Side-chain replacements in a nanobody against a bacterial transcriptional repressor

The target is a transcriptional repressor from the FCB group of bacteria.

Target sequence: MNKEVVRKVLVEKGLKVTPQRLVVINTLNEIQNHPTAEKIIEYIKKNHPNIAVGTIYRTLETFVENGIIKKVKTEKDVMRYDVVTDHHHHLYCNECDYIENYFDDELDQLLMDYFKSKKLPEFNIREINLQIVGSYNPHKQKQG

Starting nanobody: EVQLVESGGGLVQAGGSLRLSCVASGINIGSSSMAWYRQPPGNERDWVATILHGLNLYADSVKGRFTVSRDNAKNTLYLQMNSLEPEDTATYYCWDSRRKIWGQGTLVTVSS

The site combines the target's N-terminal helix (E4 to K13), a loop carrying T85, D86 and H87, and an acidic stretch from F103 to M112, with K70 and E127 nearby. Numbering is sequential along each chain, with no antibody scheme. All structures and outcomes here are predictions, with no measured affinities behind them. Each variant is compared with the reference, meaning the best design so far, and replaced residues always belong to the nanobody.

The first variant combines L55->H and R98->Y, and predicted affinity falls sharply. In the reference, L55 in CDR2 rests against target E12, while R98 in CDR3 lies on target F103 and forms a salt bridge with D105. Tyrosine cannot supply that charge, but the variant has no reliable pose, so the cause is uncertain.

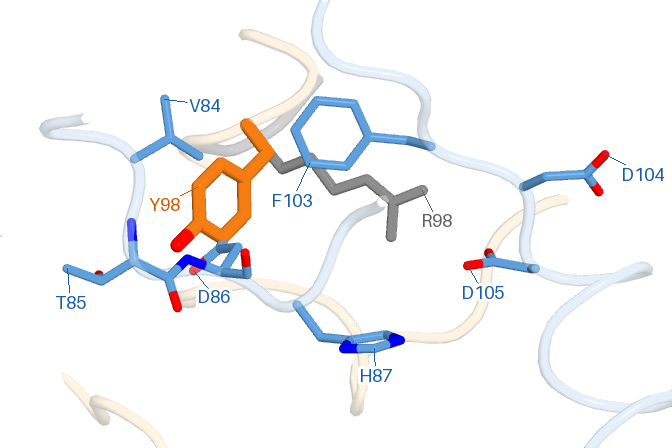
R98->Y laid onto the reference pose near target D86, F103 and D105, with the old side chain gray, the new one orange and the target blue. Throughout, dashed lines are the polar contacts of just the one model drawn; the text goes by what most predictions agree on, which may be fewer bonds.

With S97->K and R98->Y, computed binding goes down. A long lysine replaces a CDR3 serine that just grazes target D86, and the R98 salt bridge is again impossible. No dependable pose shows whether lysine compensates at all.

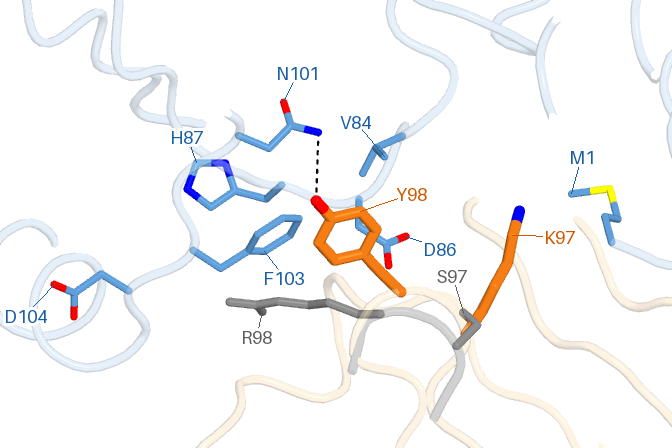
S97->K and R98->Y near target D86, H87 and F103.

S31->D with L55->F lowers predicted affinity a great deal. S31 in CDR1 sits near target D86, H87 and D105, where another carboxylate could be repelled. That is only an inference, since the pose is unresolved and L55 changes too.

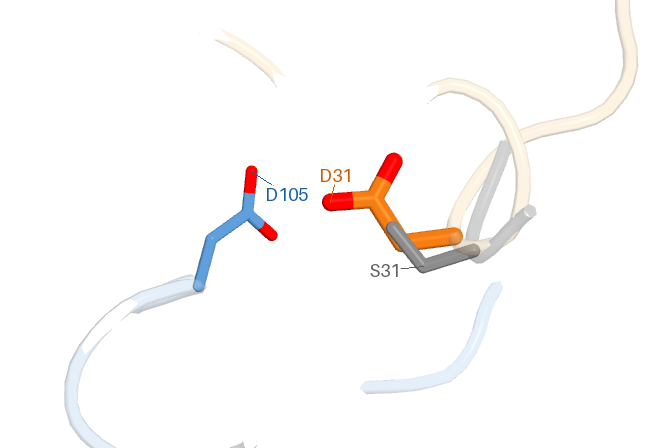
S31->D laid onto the reference pose beside target D105.

Next come N28->F and L55->N, and computed binding drops steeply. N28 in CDR1 hydrogen-bonds to target D105 through its backbone, which phenylalanine could also do, while asparagine removes leucine's nonpolar surface beside target E12. The model cannot place this variant confidently.

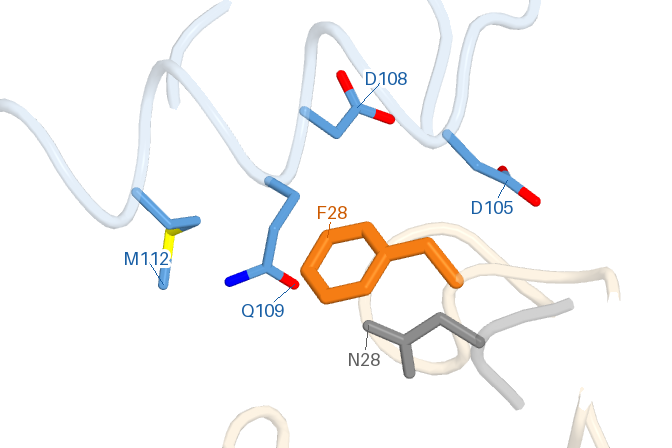
N28->F near target D105, D108, Q109 and M112.

S31->A and L52->M leave predicted affinity about the same. Alanine still brushes target D86 and D105, and methionine in CDR2 skims target V9 as leucine does. Neither old side chain seems to contribute much here, and the starting design remains the reference.

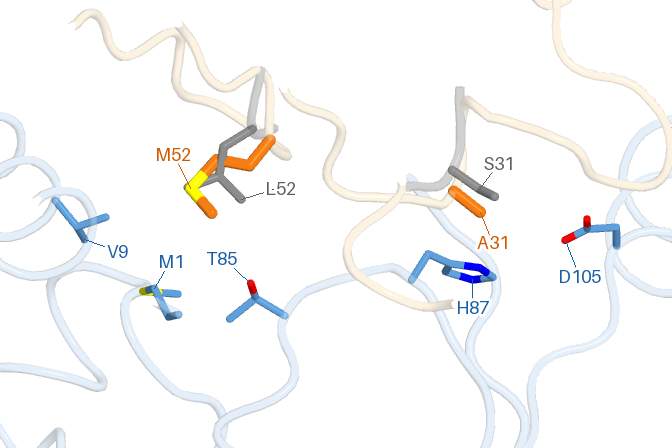
S31->A and L52->M with target V9, T85, H87 and D105.

For S31->T, S33->E, L55->I and A59->S, computed binding goes far down. S33 in CDR1 hydrogen-bonds to target D86, so glutamate would put like charges together. Positions 31 and 59 are peripheral, and isoleucine reshapes the contact with target E12. No trustworthy pose separates these effects.

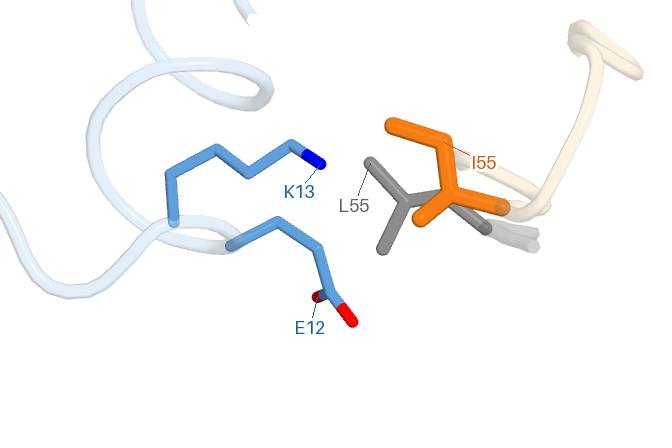
L55->I beside target E12 and K13.

Predicted affinity also falls heavily with S32->R, L57->G, S97->R and R99->K. Glycine removes the CDR2 side chain that covers target K8 and E12, two bulky arginines replace serines near target D86, and lysine alters the group paired with target D105. Any of these could matter, as the placement is uncertain.

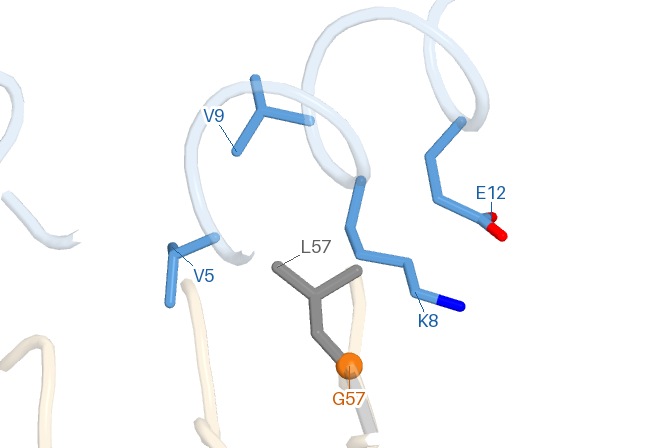
L57->G laid onto the reference pose by target V5, K8, V9 and E12.

The variant with I27->T, L52->N, L55->H and R98->K shows a large fall in computed binding and has no credible pose. Three nonpolar side chains become more polar, including those facing target V9 and E12. Lysine keeps the charge at 98 but lacks arginine's flat end, which may suit target F103.

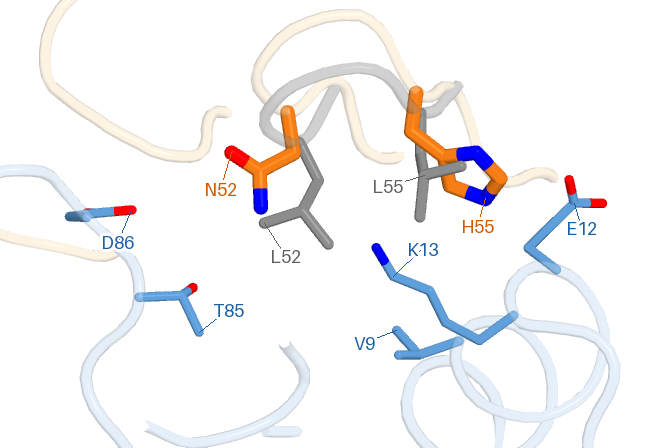
L52->N and L55->H laid onto the reference pose near target V9, E12 and K13.

L57->A plus Y58->W sends predicted affinity far down. Alanine is probably too short to cover the aliphatic stems of target K8 and E12, while tryptophan adds bulk where tyrosine hardly meets K8. The pose is again too uncertain to tell.

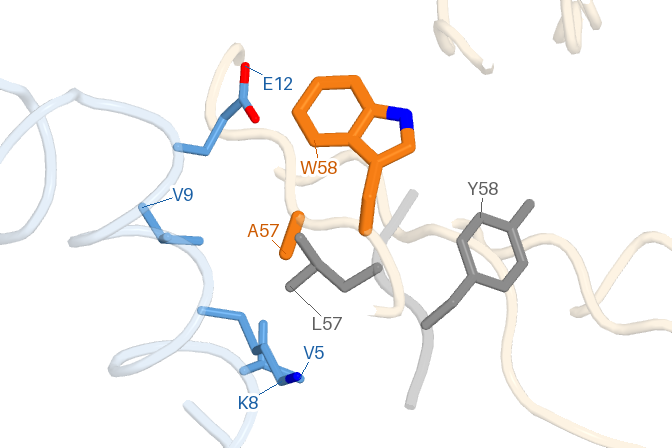
L57->A and Y58->W along target V5, K8, V9 and E12.

With N28->R and H53->R, predicted affinity rises. R28 lies against target D105. In CDR2, H53 rests on target D86, whereas R53 reaches H87 and forms a salt bridge with E127, despite approaching the positive K70. Added positive charge plausibly suits this acidic surface, even though the side-chain bond from S33 to target D86 and the bridge from R98 to target D105 are lost. This variant becomes the reference.

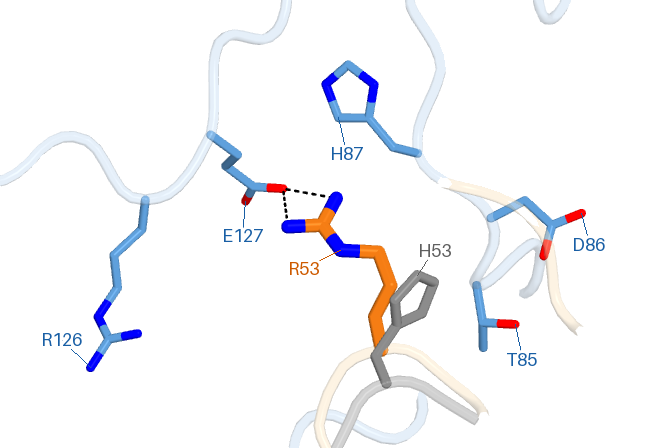
H53->R among target T85, D86, H87 and E127.

S31->F, S32->N, M34->L and G54->D together raise computed binding. Where serine makes only glancing contact, F31 spreads over target D105, D108, Q109 and M112, and its backbone bonds to that of H87. N32 hydrogen-bonds to target D105, D54 pairs with target K13, and L34, like methionine, makes no lasting contact. Elsewhere, R28 reaches target Q109, S33 regains its bond to target D86, and R98 pairs with that same aspartate. Fuller coverage of the helix may explain the gain, though no replacement is isolated. All four are carried forward.

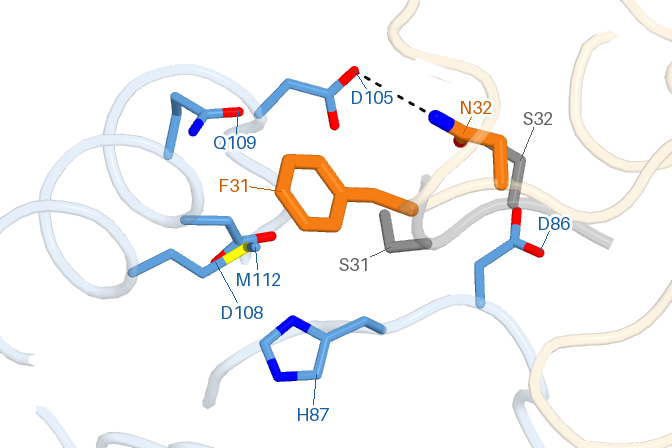
S31->F and S32->N with target H87, D105, D108, Q109 and M112.

Adding G30->R and S33->T, both in CDR1, takes predicted affinity up. R30 lies against target M112, where glycine offers no steady contact, and threonine preserves serine's backbone and hydroxyl bonds to target D86. R28 gains a salt bridge with target E106, while R53 leaves target H87. CDR1 appears to engage more of the helix, and this is the new reference.

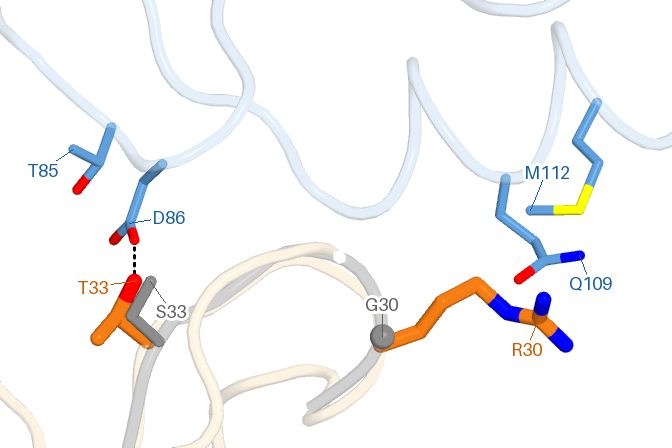
G30->R and S33->T with target T85, D86, Q109 and M112.

With I27->V, F31->L, L57->T and Y58->F, computed binding goes down sharply. The pose shifts, and L31 sits by target H87 and E127, away from the helix that phenylalanine covers. V27 loses a faint contact, T57 meets target K8 and V9 but not E12, and the F58 backbone bonds to target K8. R28 loses its hold on target D105 and E106. New contacts, from R30 to target R126 and from R98 to target D105, apparently do not compensate.

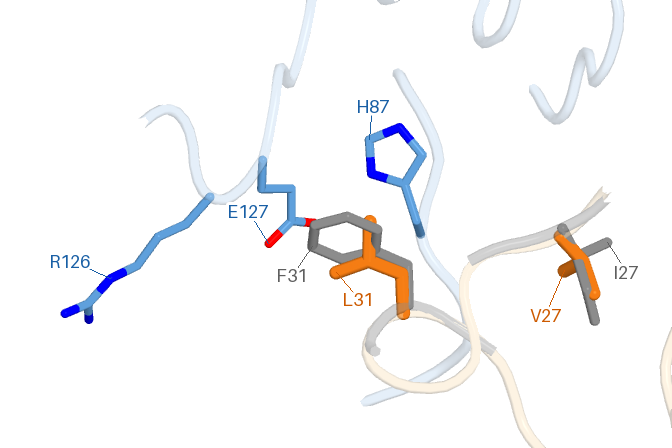
F31->L and I27->V, with the reference laid onto the new pose, near target H87, R126 and E127.

R28->P, N32->F, R53->H and Y58->S bring a large fall in predicted affinity. Proline, with neither a charge nor a backbone NH, gives up target D105 and E106, and F32 loses asparagine's bond to D105. H53 still bonds to the backbone of target T85 but no longer pairs with E127. S58 gains a backbone bond to target K8, probably small recompense for the lost polar contacts.

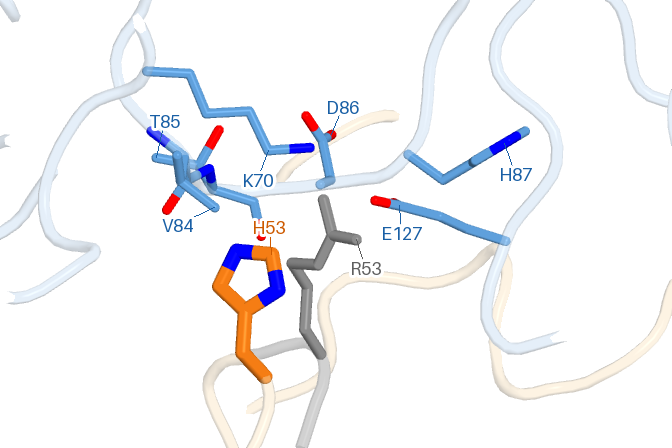
R53->H near target K70, T85, D86 and E127.

Computed binding drops far with I27->L, L55->P, L57->D and R98->K, leaving no reliable pose. Leucine at 27 is a mild change and lysine keeps the charge near target D86, but proline may distort CDR2, and aspartate puts a negative charge where leucine covers target K8 and E12.

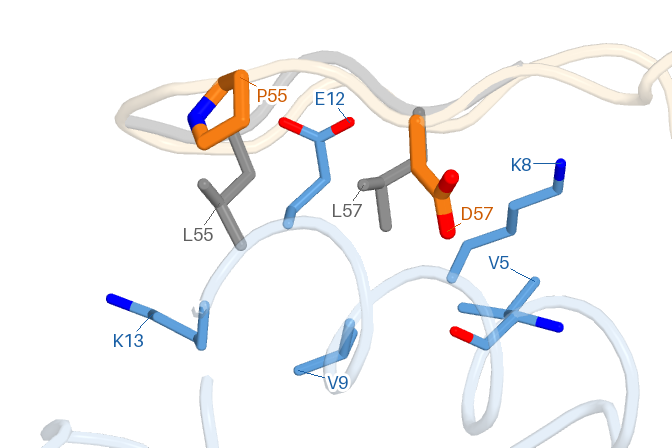
L55->P and L57->D laid onto the reference pose by target K8, E12 and K13.

For R30->K, T33->I, L55->F and A59->L, predicted affinity falls a long way. K30 still meets target M112, F55 lies more fully on target E12 and K13, and L59 drops a faint contact with target E4. I33 keeps the backbone bond to target D86 but has no hydroxyl, and R28 loses its bridge to target E106. These polar losses may contribute, though they do not clearly explain so large a fall.

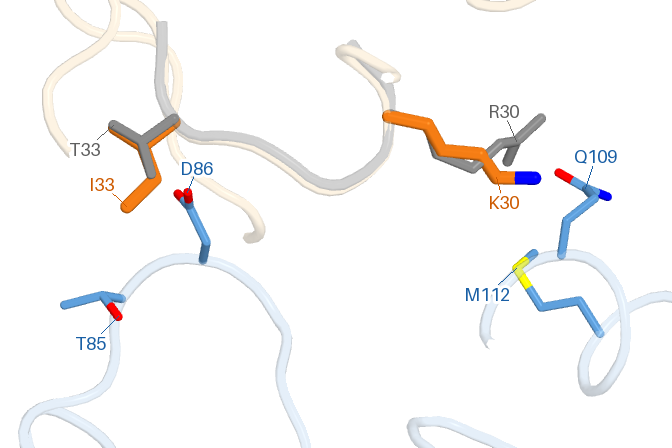
T33->I and R30->K with target T85, D86, Q109 and M112.

R30->Y, T33->K, L52->S and Y58->Q take computed binding down. Y30 keeps the contact with target M112, and K33 trades the side-chain bond to target D86 for one to T85. S52 loses the contact leucine makes with T85 in the reference, and R53 parts from target E127. Those losses seem to outweigh new backbone bonds from Q58 and D60 to target K8 and E4, respectively.

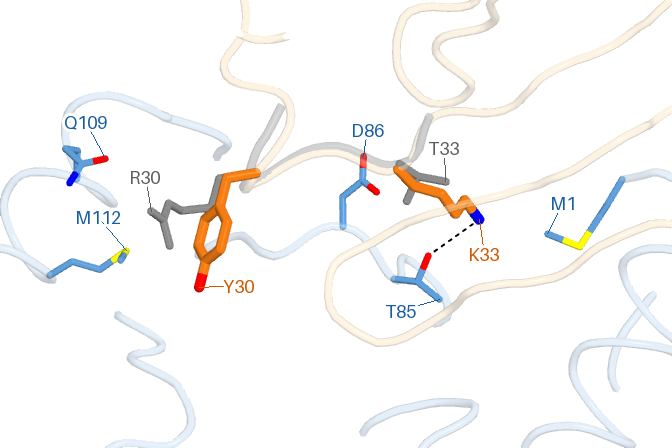
T33->K and R30->Y with target T85, D86, Q109 and M112.

The best design overall carries N28->R, G30->R, S31->F, S32->N, S33->T, M34->L, H53->R and G54->D. Its predicted affinity is far above that of the start, although the modelled interface is only moderately confident.

Final nanobody: EVQLVESGGGLVQAGGSLRLSCVASGIRIRFNTLAWYRQPPGNERDWVATILRDLNLYADSVKGRFTVSRDNAKNTLYLQMNSLEPEDTATYYCWDSRRKIWGQGTLVTVSS

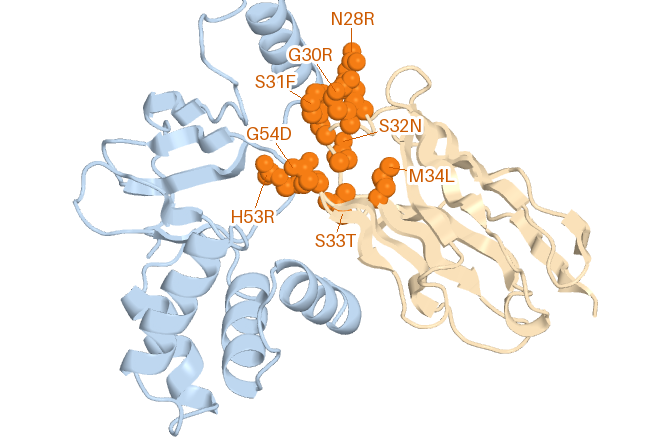
The whole final complex, with the target pale blue, the nanobody pale orange and the changed side chains as orange spheres.

The predictions favor a CDR1 that covers the target helix from D105 to M112, with arginine at 28 for D105 and E106, a long side chain at 30 for M112, phenylalanine at 31 across the helix, and a hydrogen-bond donor at 32 for D105. At the target's central loop, they favor a small hydroxyl residue at 33 for D86, leucine at 52 against T85, arginine at 53 reaching E127, and arginine at 98 between D86 and F103. The target's N-terminal helix is met by the nonpolar W47 and L57, with framework D60 and K63 pairing with target K8 and E12.

The predictions argue against acidic residues facing target D86 or D105, small or polar residues at 57, and giving up the arginines at 28, 53 or 98. Leucine at 55 also looks worth keeping, since every variant that replaces it has much lower computed binding, even though its own contact is modest. All of these replacements come in combinations, so each preference remains an inference.